The binder, an antibody Fv, covered a mixed surface of helices, strands and loops on a DinB-like domain-containing protein from Chloroflexota. CDR-H3 lay against a partly hydrophobic patch, while VL faced mainly charged residues. All structures and binding outcomes below were predicted computationally, and none was measured.

Target sequence: MPTRDENLATVRRIRNDLTGLLEGMDYCLDWRDGENWCAREVLYHLVDTPEGGIGSVIAGVLDGTRDEITILPDANNMTPERMAADIDEVLAGPLTILQTAEDAIAAASDADFADKTAMAHLPHRDIHETRTAQAFIDGLERHWGEHLNQLRTIRETLGV

Starting design: VH: QVQLVQSGAEVKKPGASVKVSCKASGYTFTEFNIQWVRQAPGQGLEWMGEIIIPFNIKEYTENFKDRVTMTRDTSTSTVYMELSSLRSEDTAVYYCARENALSVSAFGLDVWGQGTLVTVSS VL: DIQMTQSPSSLSASVGDRVTITCGASENIKEFLNWYQQKPGKAPKLLIYGADNLHDGVPSRFSGSGSGTDFTLTISSLQPEDFATYYCQNLFWFPKTFGQGTKVEIK

Here is the predicted structure of the unmutated complex.
Amino acid sequence: MPTRDENLATVRRIRNDLTGLLEGMDYCLDWRDGENWCAREVLYHLVDTPEGGIGSVIAGVLDGTRDEITILPDANNMTPERMAADIDEVLAGPLTILQTAEDAIAAASDADFADKTAMAHLPHRDIHETRTAQAFIDGLERHWGEHLNQLRTIRETLGV
Amino acid sequence: QVQLVQSGAEVKKPGASVKVSCKASGYTFTEFNIQWVRQAPGQGLEWMGEIIIPFNIKEYTENFKDRVTMTRDTSTSTVYMELSSLRSEDTAVYYCARENALSVSAFGLDVWGQGTLVTVSS
Amino acid sequence: DIQMTQSPSSLSASVGDRVTITCGASENIKEFLNWYQQKPGKAPKLLIYGADNLHDGVPSRFSGSGSGTDFTLTISSLQPEDFATYYCQNLFWFPKTFGQGTKVEIK
């Protein structure tokens, strides 16, 4: 079972990787490789998935205020405001989500990651399963890691 | 009933291409993703790549990225996998399988197609 | 790329035996490990997802355990229909590789 310090290191690494991958990308947010997502779409997908952002889920499970979550199919809501946002605005959402997770993890004990749980409801699969706070942190690492890798691929293709 | 039905067996010459279809029914097509897995005779399972159906995003392994194309048609709930520049070592059964398209969890490949035998012979 | 190594490659067992199969990952994949059963000429079937969650309709004699890099599939009392090949799969990050398989044969 990961310790609090190990979970903090995970979130901090994700933040450092994200900010590093977006460095110098101000004018490339909308470039896309065929039908694949551009960087803007990737970043807003992280904000929308799950609804309210994964940081609030982790925080609510850890502090005991949330014992259920309904997980809907992934979404991407590109409003005119989001299409017009600059890189600082595009990064603000994901960075806030990571800060929320970090603050919650910092306030927890090592035992909380296994002992704090919530019921996850996946209605499109008719799945209802208990998940630990650690499972949601692991989900953050998995999901954001895949999309950080997607951003890395965009960056490599562009030669930046 | 939830199912994936694949196109029939194919016999091809080296250098040709093959396009295998995978038609989904019994569930909301855009709520799941499709992975493609192949199995050469007497061998294990080899993961080829996936298509993220709601967003039309494709990821292919290094071994296949230059030769494989995965596409979807949401109007017919069908995914296609096309493999070009066929070689004899591409002789295999090709499977499509669905995975839950959820960010916070992965629930594995719960529904598989019946498989499509592709034979590449000179 | 994450490599998945199963052990043993094959085993012989009798009906009623306890069978254990291991799967090792070259990197920490947390709990994102699945187990599949495949019989000759048929598509694989999902048994276990997320290391230890039994898929709907799978008999309770199947169980999974482990996290990180070391995972185990256990069949508590082998039945005639359990003679098959078993595969683990990494679902943590791309590529979502399979182990090489473990064939369970009748003694």
């Amino acid at each position: 079972m990961p310790t609090r310090d190990e979970n903090l290191a995970t979130v901090r690494r994700i933040r450092n990787d994200l900010t590093g991958l977006l460095e110098g990308m101000d004018y490339c947010l909308d470039w896309r490789d065929g039908e694949n997502w551009c960087a803007r779409e990737v970043l807003y997908h992280l904000v929308d998935t799950p609804e309210g952002g994964i940081g609030s889920v982790i925080a609510g499970v850890l502090d005991g205020t949330r014992d259920e979550i309904t997980i809907l199919p992934d979404a991407n809501n590109m409003t005119p405001e989001r299409m017009a946002a600059d890189i600082d605005e595009v990064l603000a959402g994901p960075l806030t989500i990571l800060q929320t997770a970090e603050d919650a993890i910092a306030a927890a004990s090592d035992a909380d990651f296994a002992d704090k749980t919530a019921m996850a409801h996946l209605p499109h699969r008719d799945i209802h399963e208990t998940r630990t706070a650690q499972a949601f942190i692991d989900g953050l690492e998995r999901h954001w890691g895949e999309h950080l890798n997607q951003l890395r691929t965009i960056r490599e293709t562009l030669g930046v | 009933q939830v199912q994936l039905v694949q196109s029939g067996a194919e016999v091809k010459k080296p250098g040709a291409s093959v396009k295998v279809s995978c038609k989904a029914s019994g569930y909301t097509f855009t709520e799941f993703n499709i992975q493609w897995v192949r199995q050469a005779p007497g061998q294990g399972l080899e993961w080829m790549g996936e298509i993220i159906i709601p967003f039309n995003i494709k990821e292919y392994t290094e071994n296949f990225k230059d030769r494989v194309t995965m596409t979807r048609d949401t109007s017919t709930s069908t995914v296609y996998m096309e493999l070009s520049s066929l070689r004899s070592e591409d002789t295999a059964v090709y499977y499509c399988a669905r995975e839950n398209a959820l960010s916070v969890s992965a629930f594995g490949l719960d529904v598989w197609g019946q498989g499509t035998l592709v034979t590449v012979s000179s | 790329d994450i490599q998945m190594t199963q052990s043993p490659s094959s085993l012989s067992a009798s009906v009623g035996d306890r069978v254990t199969i291991t799967c090792g990952a070259s990197e920490n994949i947390k709990e994102f490990l699945n187990w599949y059963q495949q019989k000759p000429g048929k598509a694989p079937k999902l048994l276990i997802y997320g290391a230890d969650n039994l898929h709907d309709g799978v008999p309770s004699r199947f169980s999974g355990s482990g996290s990180g890099t070391d995972f185990t599939l256990t069949i508590s009392s082998l039945q005639p229909e359990d003679f098959a090949t078993y595969y683990c799969q990494n679902l943590f990050w791309f590529p979502k590789t399979f182990g090489q398989g473990t064939k369970v044969e009748i003694k």

Numbering is sequential along each chain. Binder residues are marked VH or VL, and unmarked residues belong to the target. Each mutant was built on and compared with the parent, the best design up to that point.

## Mutant 1

In VH Ile57→His + VL Asn53→Arg, the original isoleucine had packed against Trp37 and the asparagine had grazed Glu129. If tested, this mutant was expected to outperform the starting design, and it became the parent. The histidine lay against Gln150, while the arginine formed a salt bridge with Glu129 and hydrogen-bonded to the Thr130 backbone. These polar bonds plausibly outweighed repulsion from nearby Arg131, although neither change was isolated.

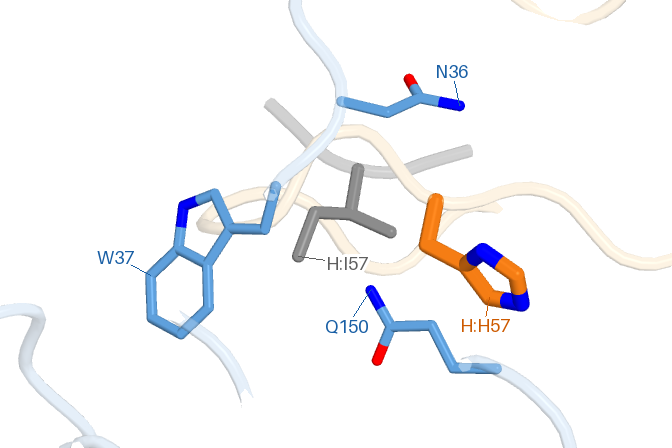
VH Ile57→His near Asn36, Trp37 and Gln150, with the old side chain gray, the new one orange and target residues blue. Only one of the repeated predictions is pictured each time, with dashes for its possible hydrogen bonds; some don't hold up in repeat predictions, and the text doesn't count them.

## Mutant 2

VH Leu102→Ile + VH Phe107→Tyr altered two CDR-H3 residues that shared Leu122 and also touched Ile71 and Ile127, respectively. With these changes, predicted binding appeared unaffected, and the parent was kept. The isoleucine retained Ile71 but traded Leu122 for Leu72 and His124. The tyrosine added hydrogen bonds to Arg125, Glu129 and Arg131, which may merely have replaced bonds to water.

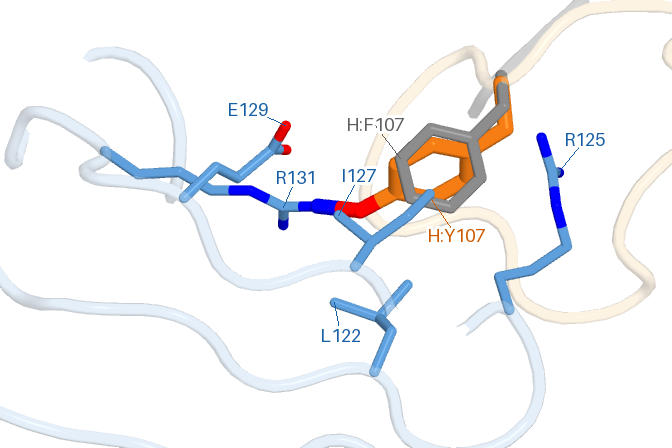
VH Phe107→Tyr with Leu122, Arg125, Ile127, Glu129 and Arg131.

## Mutant 3

VL Phe32→Ile + VL Leu91→Gly + VL Phe92→Met changed three neighbors of Arg142. The phenylalanines had also touched Asp138 and Glu141, respectively, while the leucine bonded through its backbone. The modelled complex was likely looser than the parent's, and the mutant was discarded. Most contacts survived, but the isoleucine lost Asp138 and VL Trp93 lost Gly145. Aromatic rings may have suited the flat guanidinium group of Arg142 better than aliphatic chains.

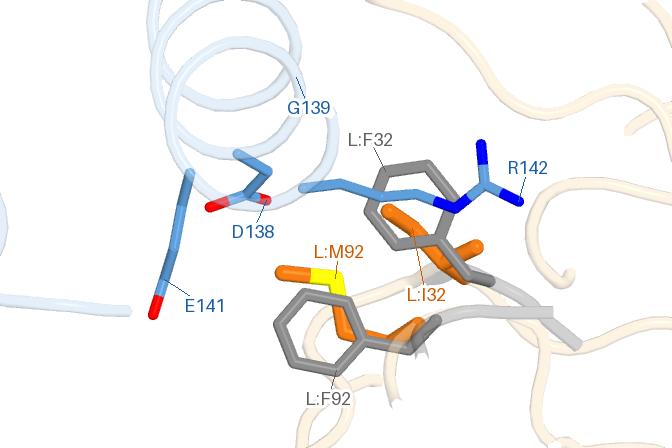
VL Phe92→Met and VL Phe32→Ile beside Asp138, Glu141 and Arg142.

## Mutant 4

VL Arg53→Trp + VL Phe92→Tyr replaced the arginine bonded to Glu129 and Thr130, and the ring resting on Glu141 and Arg142. The predicted effect on binding was strongly negative, so the parent stood. The tryptophan still touched Glu129 but made neither polar bond, a plausible cause of the drop. The tyrosine hydrogen-bonded to Glu141 but no longer packed against Arg142.

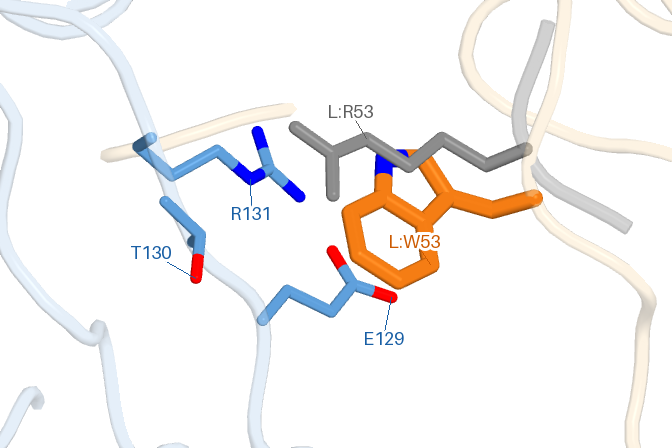
VL Arg53→Trp beside Glu129, Thr130 and Arg131.

## Mutant 5

Before VH Leu102→Glu + VH Asp110→Ser + VL Phe92→Val, the leucine contacted Ile71 and Leu122, the aspartate paired with Arg125, and the phenylalanine covered Glu141 and Arg142. Together the changes sharply decreased predicted affinity and were dropped. No reliable binding arrangement emerged, so new contacts could not be assigned. Placing a charge against hydrophobic residues while removing a salt bridge and a ring could explain this.

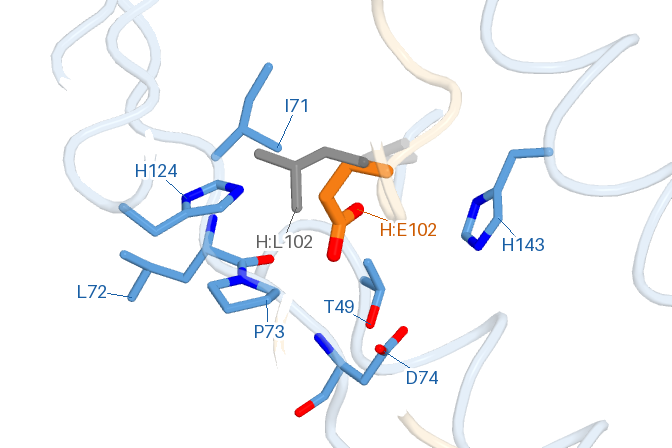
VH Leu102→Glu, shown with Ile71, Pro73, Asp74 and His124.

## Mutant 6

VH Ser105→Ile + VL Phe92→Tyr replaced a serine hydrogen-bonded to Arg131 and, again, the ring on Glu141 and Arg142. In a test, this mutant would be expected to match the parent, which was retained. The isoleucine exchanged the hydrogen bond for packing against Ile71 and Arg131, and the tyrosine bonded to Glu141. Its apparent tolerance here suggested that losing VL Arg53 had been the main liability in mutant 4.

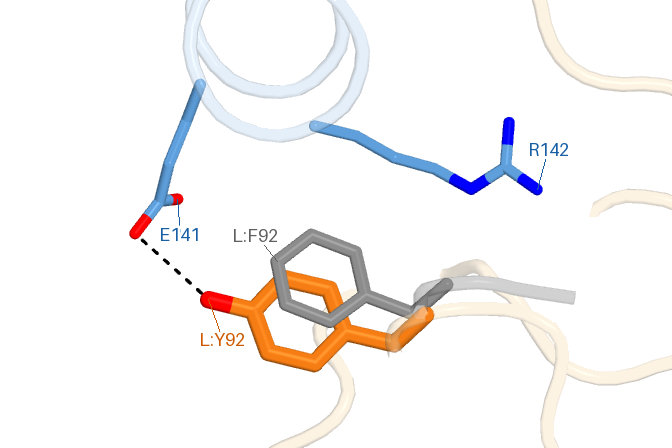
VL Phe92→Tyr beside Glu141 and Arg142.

## Mutant 7

In VH Phe55→Ile + VH Arg98→Asp, the old ring had touched Trp37, His45 and His147, and the arginine had sat near the similarly charged Arg125. Computed binding appeared unchanged with this pair, which was not adopted. The aspartate formed a salt bridge with Arg125, but the isoleucine kept only Trp37, and VH Phe32 lost Arg125. Gains and losses may have cancelled, or neither position mattered much.

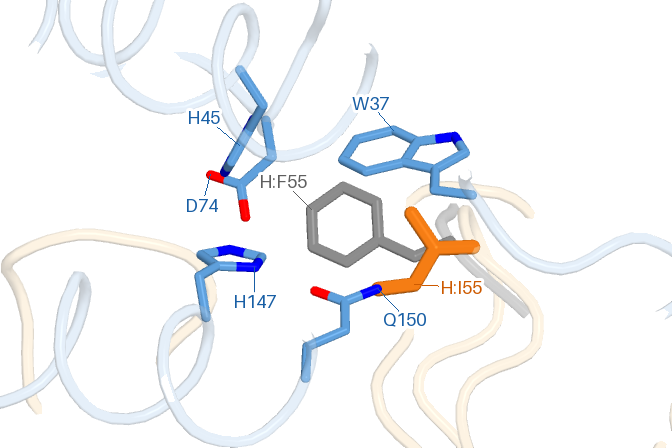
VH Phe55→Ile with Trp37, His45 and His147.

## Mutant 8

VH Ala101→Val + VH Ser103→Phe + VH Val104→Ile enlarged three CDR-H3 residues. The alanine had hardly reached Arg142, the serine touched His143, and the valine contacted Pro50, Ile71 and Phe136. The predicted complex was likely tighter, and this mutant became the parent. The phenylalanine spread across His45, Thr49, Ile71, Pro73, Asp74 and His143, the isoleucine reached Ile54 and Gly139, and the new valine's backbone bonded to Arg125. Fuller burial of nonpolar surface probably outweighed a lost salt bridge between VL Lys96 and Glu146.

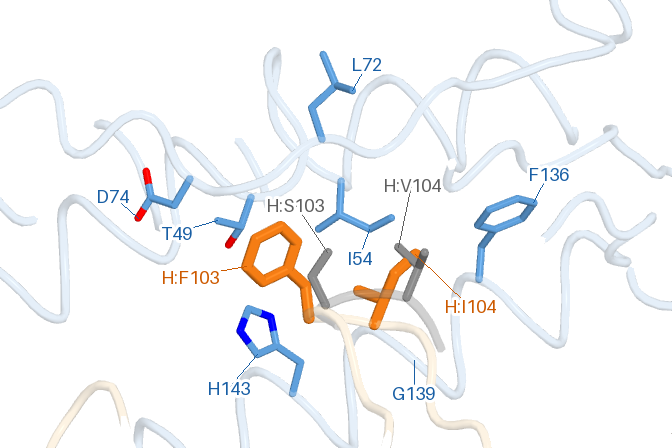
VH Ser103→Phe and VH Val104→Ile among Thr49, Ile54, Asp74, Phe136 and His143.

## Mutant 9

VH Phe103→Tyr + VL Glu31→Val modified the newly placed ring, which spanned His45, Ile71 and their neighbors, and removed an acid lying against Asp138. The computed effect on binding was neutral, leaving the parent in place. The tyrosine preserved the packing and hydrogen-bonded to the Asp74 backbone, while the valine made no lasting contact. Relieving the repulsion may have been offset by lost packing.

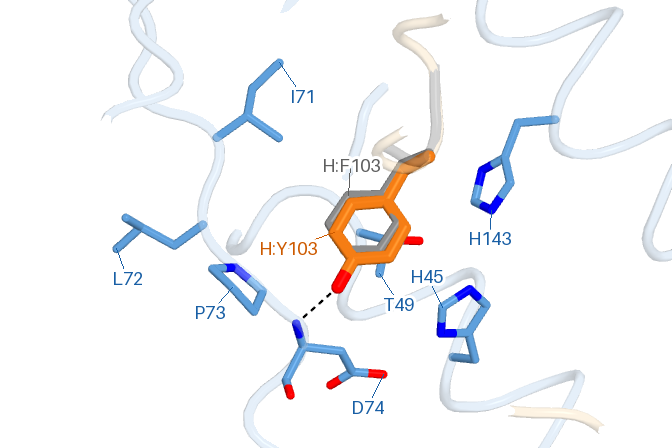
VH Phe103→Tyr with His45, Thr49, Ile71, Pro73, Asp74 and His143.

## Mutant 10

VH Glu31→Trp + VL Tyr49→His + VL Lys96→Trp replaced a glutamate whose backbone bonded to Arg125, a tyrosine packed and bonded against Glu129, and a lysine near Arg142. These changes lowered predicted affinity and were not kept. The VH tryptophan touched Pro73 and His124, and the histidine retained only the hydrogen bond. The VL tryptophan packed against Arg142, whose salt bridge with VH Glu99 disappeared, so added bulk may have displaced useful polar contacts.

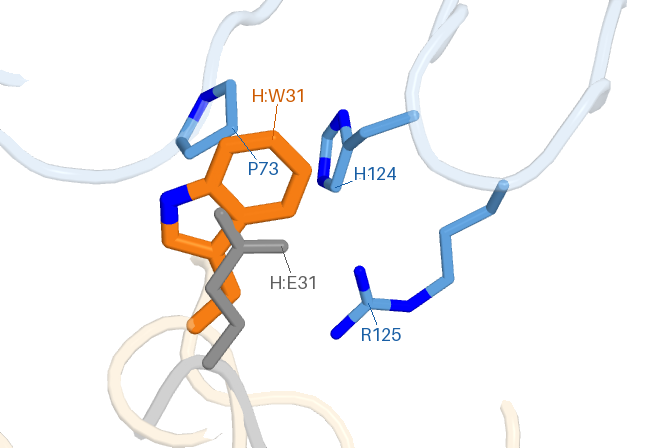
VH Glu31→Trp near Pro73, His124 and Arg125.

## Mutant 11

VH Leu102→Arg + VH Phe103→His + VH Ala106→Arg changed two residues packed around Ile71 and an alanine just reaching Arg142. If tested, the mutant was expected to fall far behind the parent, and it was set aside. VH Arg102 left Ile71 and Leu122 for His124, and the histidine lost His45, Pro73 and Asp74. VH Arg106 paired with Glu146 but pressed against Arg142. Reduced hydrophobic packing and charge repulsion probably both contributed.

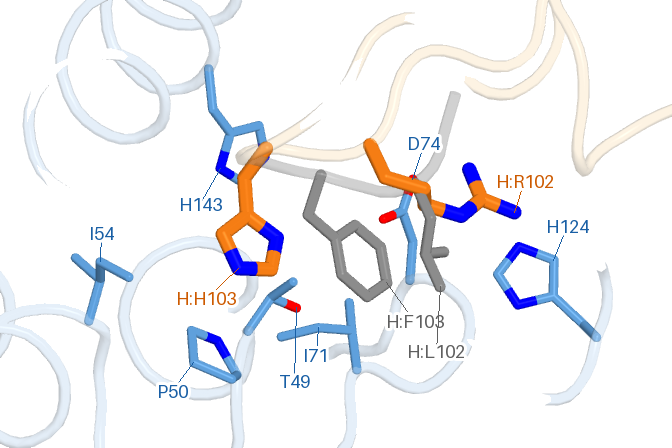
VH Phe103→His and VH Leu102→Arg with Thr49, Pro50, Ile71, His124 and His143.

## Mutant 12

Before VH Leu102→Asn + VL Tyr49→Thr + VL Leu91→Tyr, these residues contacted Ile71 and Leu122, Glu129, and Arg142, respectively. In this mutant, modelled binding appeared greatly diminished, and the parent remained. The asparagine lost Leu122 despite gaining a backbone bond to Arg142, the threonine lost Glu129, and the tyrosine only brushed Arg142. Every polar replacement of VH Leu102 had now accompanied a large drop, suggesting a hydrophobic preference, though other changes were always present.

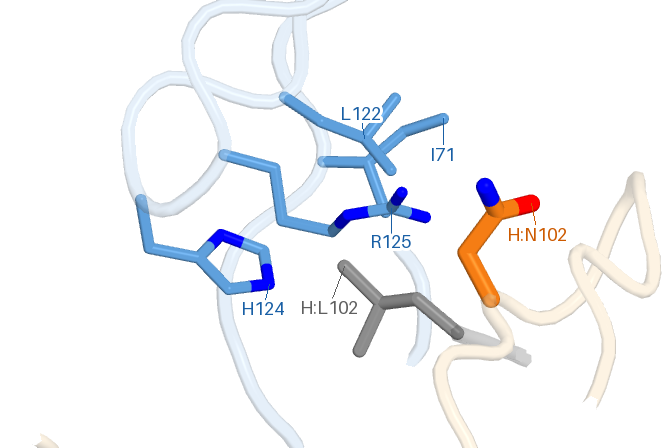
VH Leu102→Asn with Ile71, Leu122, His124 and Arg125.

## Mutant 13

VH Phe55→Gly + VH Ser105→Phe removed a ring touching Trp37, His147 and Gln150 and replaced the serine bonded to Arg131. The computed complex was likely tighter than the parent's, and both changes were carried forward. The glycine formed a backbone-to-backbone hydrogen bond with Trp37. The new phenylalanine packed against Ile71, Ala120, Leu122, Arg131 and Phe136, perhaps filling space that isoleucine had not in mutant 6. Either change could have produced the gain.

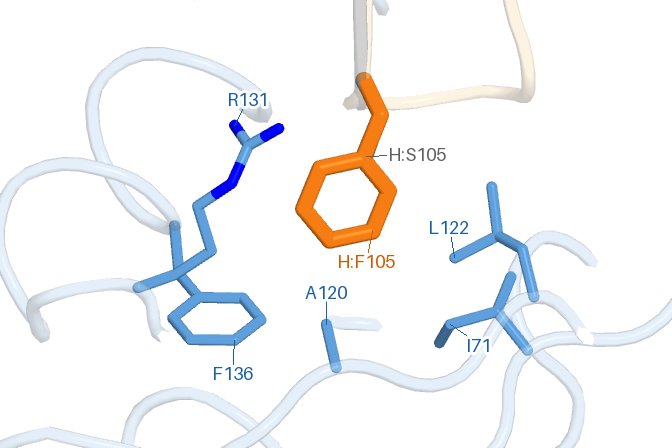
VH Ser105→Phe among Ile71, Ala120, Leu122, Arg131 and Phe136.

## Mutant 14

In VH Glu31→Asp + VH Ile104→Phe, the glutamate had contacted Pro73 and Arg125, and the isoleucine Ile54, Phe136 and Gly139. The predicted effect was neutral, and the parent was retained. The aspartate kept the backbone bond to Arg125 but lost Pro73. The phenylalanine added Pro50 and Ile71 while VH Phe103 traded Pro50 for His143, suggesting that packing was mostly redistributed.

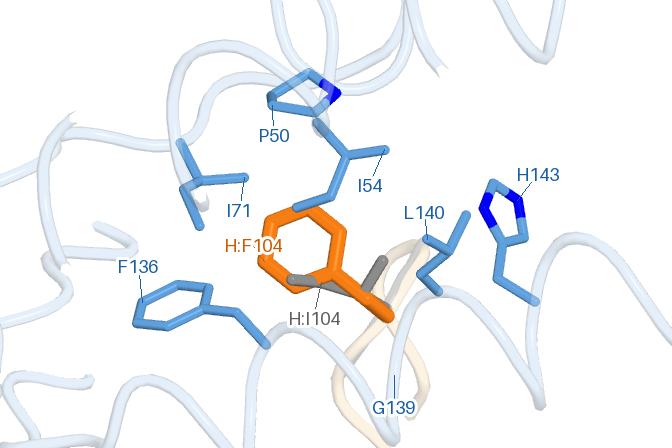
VH Ile104→Phe with Pro50, Ile54, Ile71, Phe136 and Gly139.

## Overall preferences of the target

The best design was mutant 13, which included the changes from mutants 1 and 8. It had a confidently modelled interface and was predicted to bind far better than the starting design.

Final design: VH: QVQLVQSGAEVKKPGASVKVSCKASGYTFTEFNIQWVRQAPGQGLEWMGEIIIPGNHKEYTENFKDRVTMTRDTSTSTVYMELSSLRSEDTAVYYCARENVLFIFAFGLDVWGQGTLVTVSS VL: DIQMTQSPSSLSASVGDRVTITCGASENIKEFLNWYQQKPGKAPKLLIYGADRLHDGVPSRFSGSGSGTDFTLTISSLQPEDFATYYCQNLFWFPKTFGQGTKVEIK

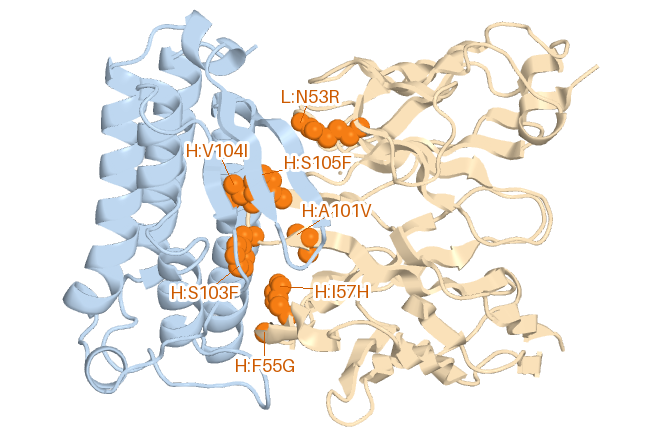
The final complex, with the target pale blue, the binder pale orange and side chains differing from the start as orange spheres.

The predictions favored a hydrophobic CDR-H3 over the patch around Ile71, Leu122 and Phe136: leucine or isoleucine at VH 102, phenylalanine or tyrosine at VH 103, isoleucine or phenylalanine at VH 104, and phenylalanine at VH 105. Around it, they favored VL Arg53 and VL Tyr49 at Glu129, and VH Glu99 with aromatic VL residues 32 and 92 near Arg142. VH 55 needed no large side chain.

They disfavored polar or charged residues at VH 102, loss of the Glu129 contacts, and crowding Arg142 with tryptophan or another arginine. Extra hydrogen bonds from tyrosine brought no evident gain. Because every mutant combined changes, these preferences remained inferences about individual positions.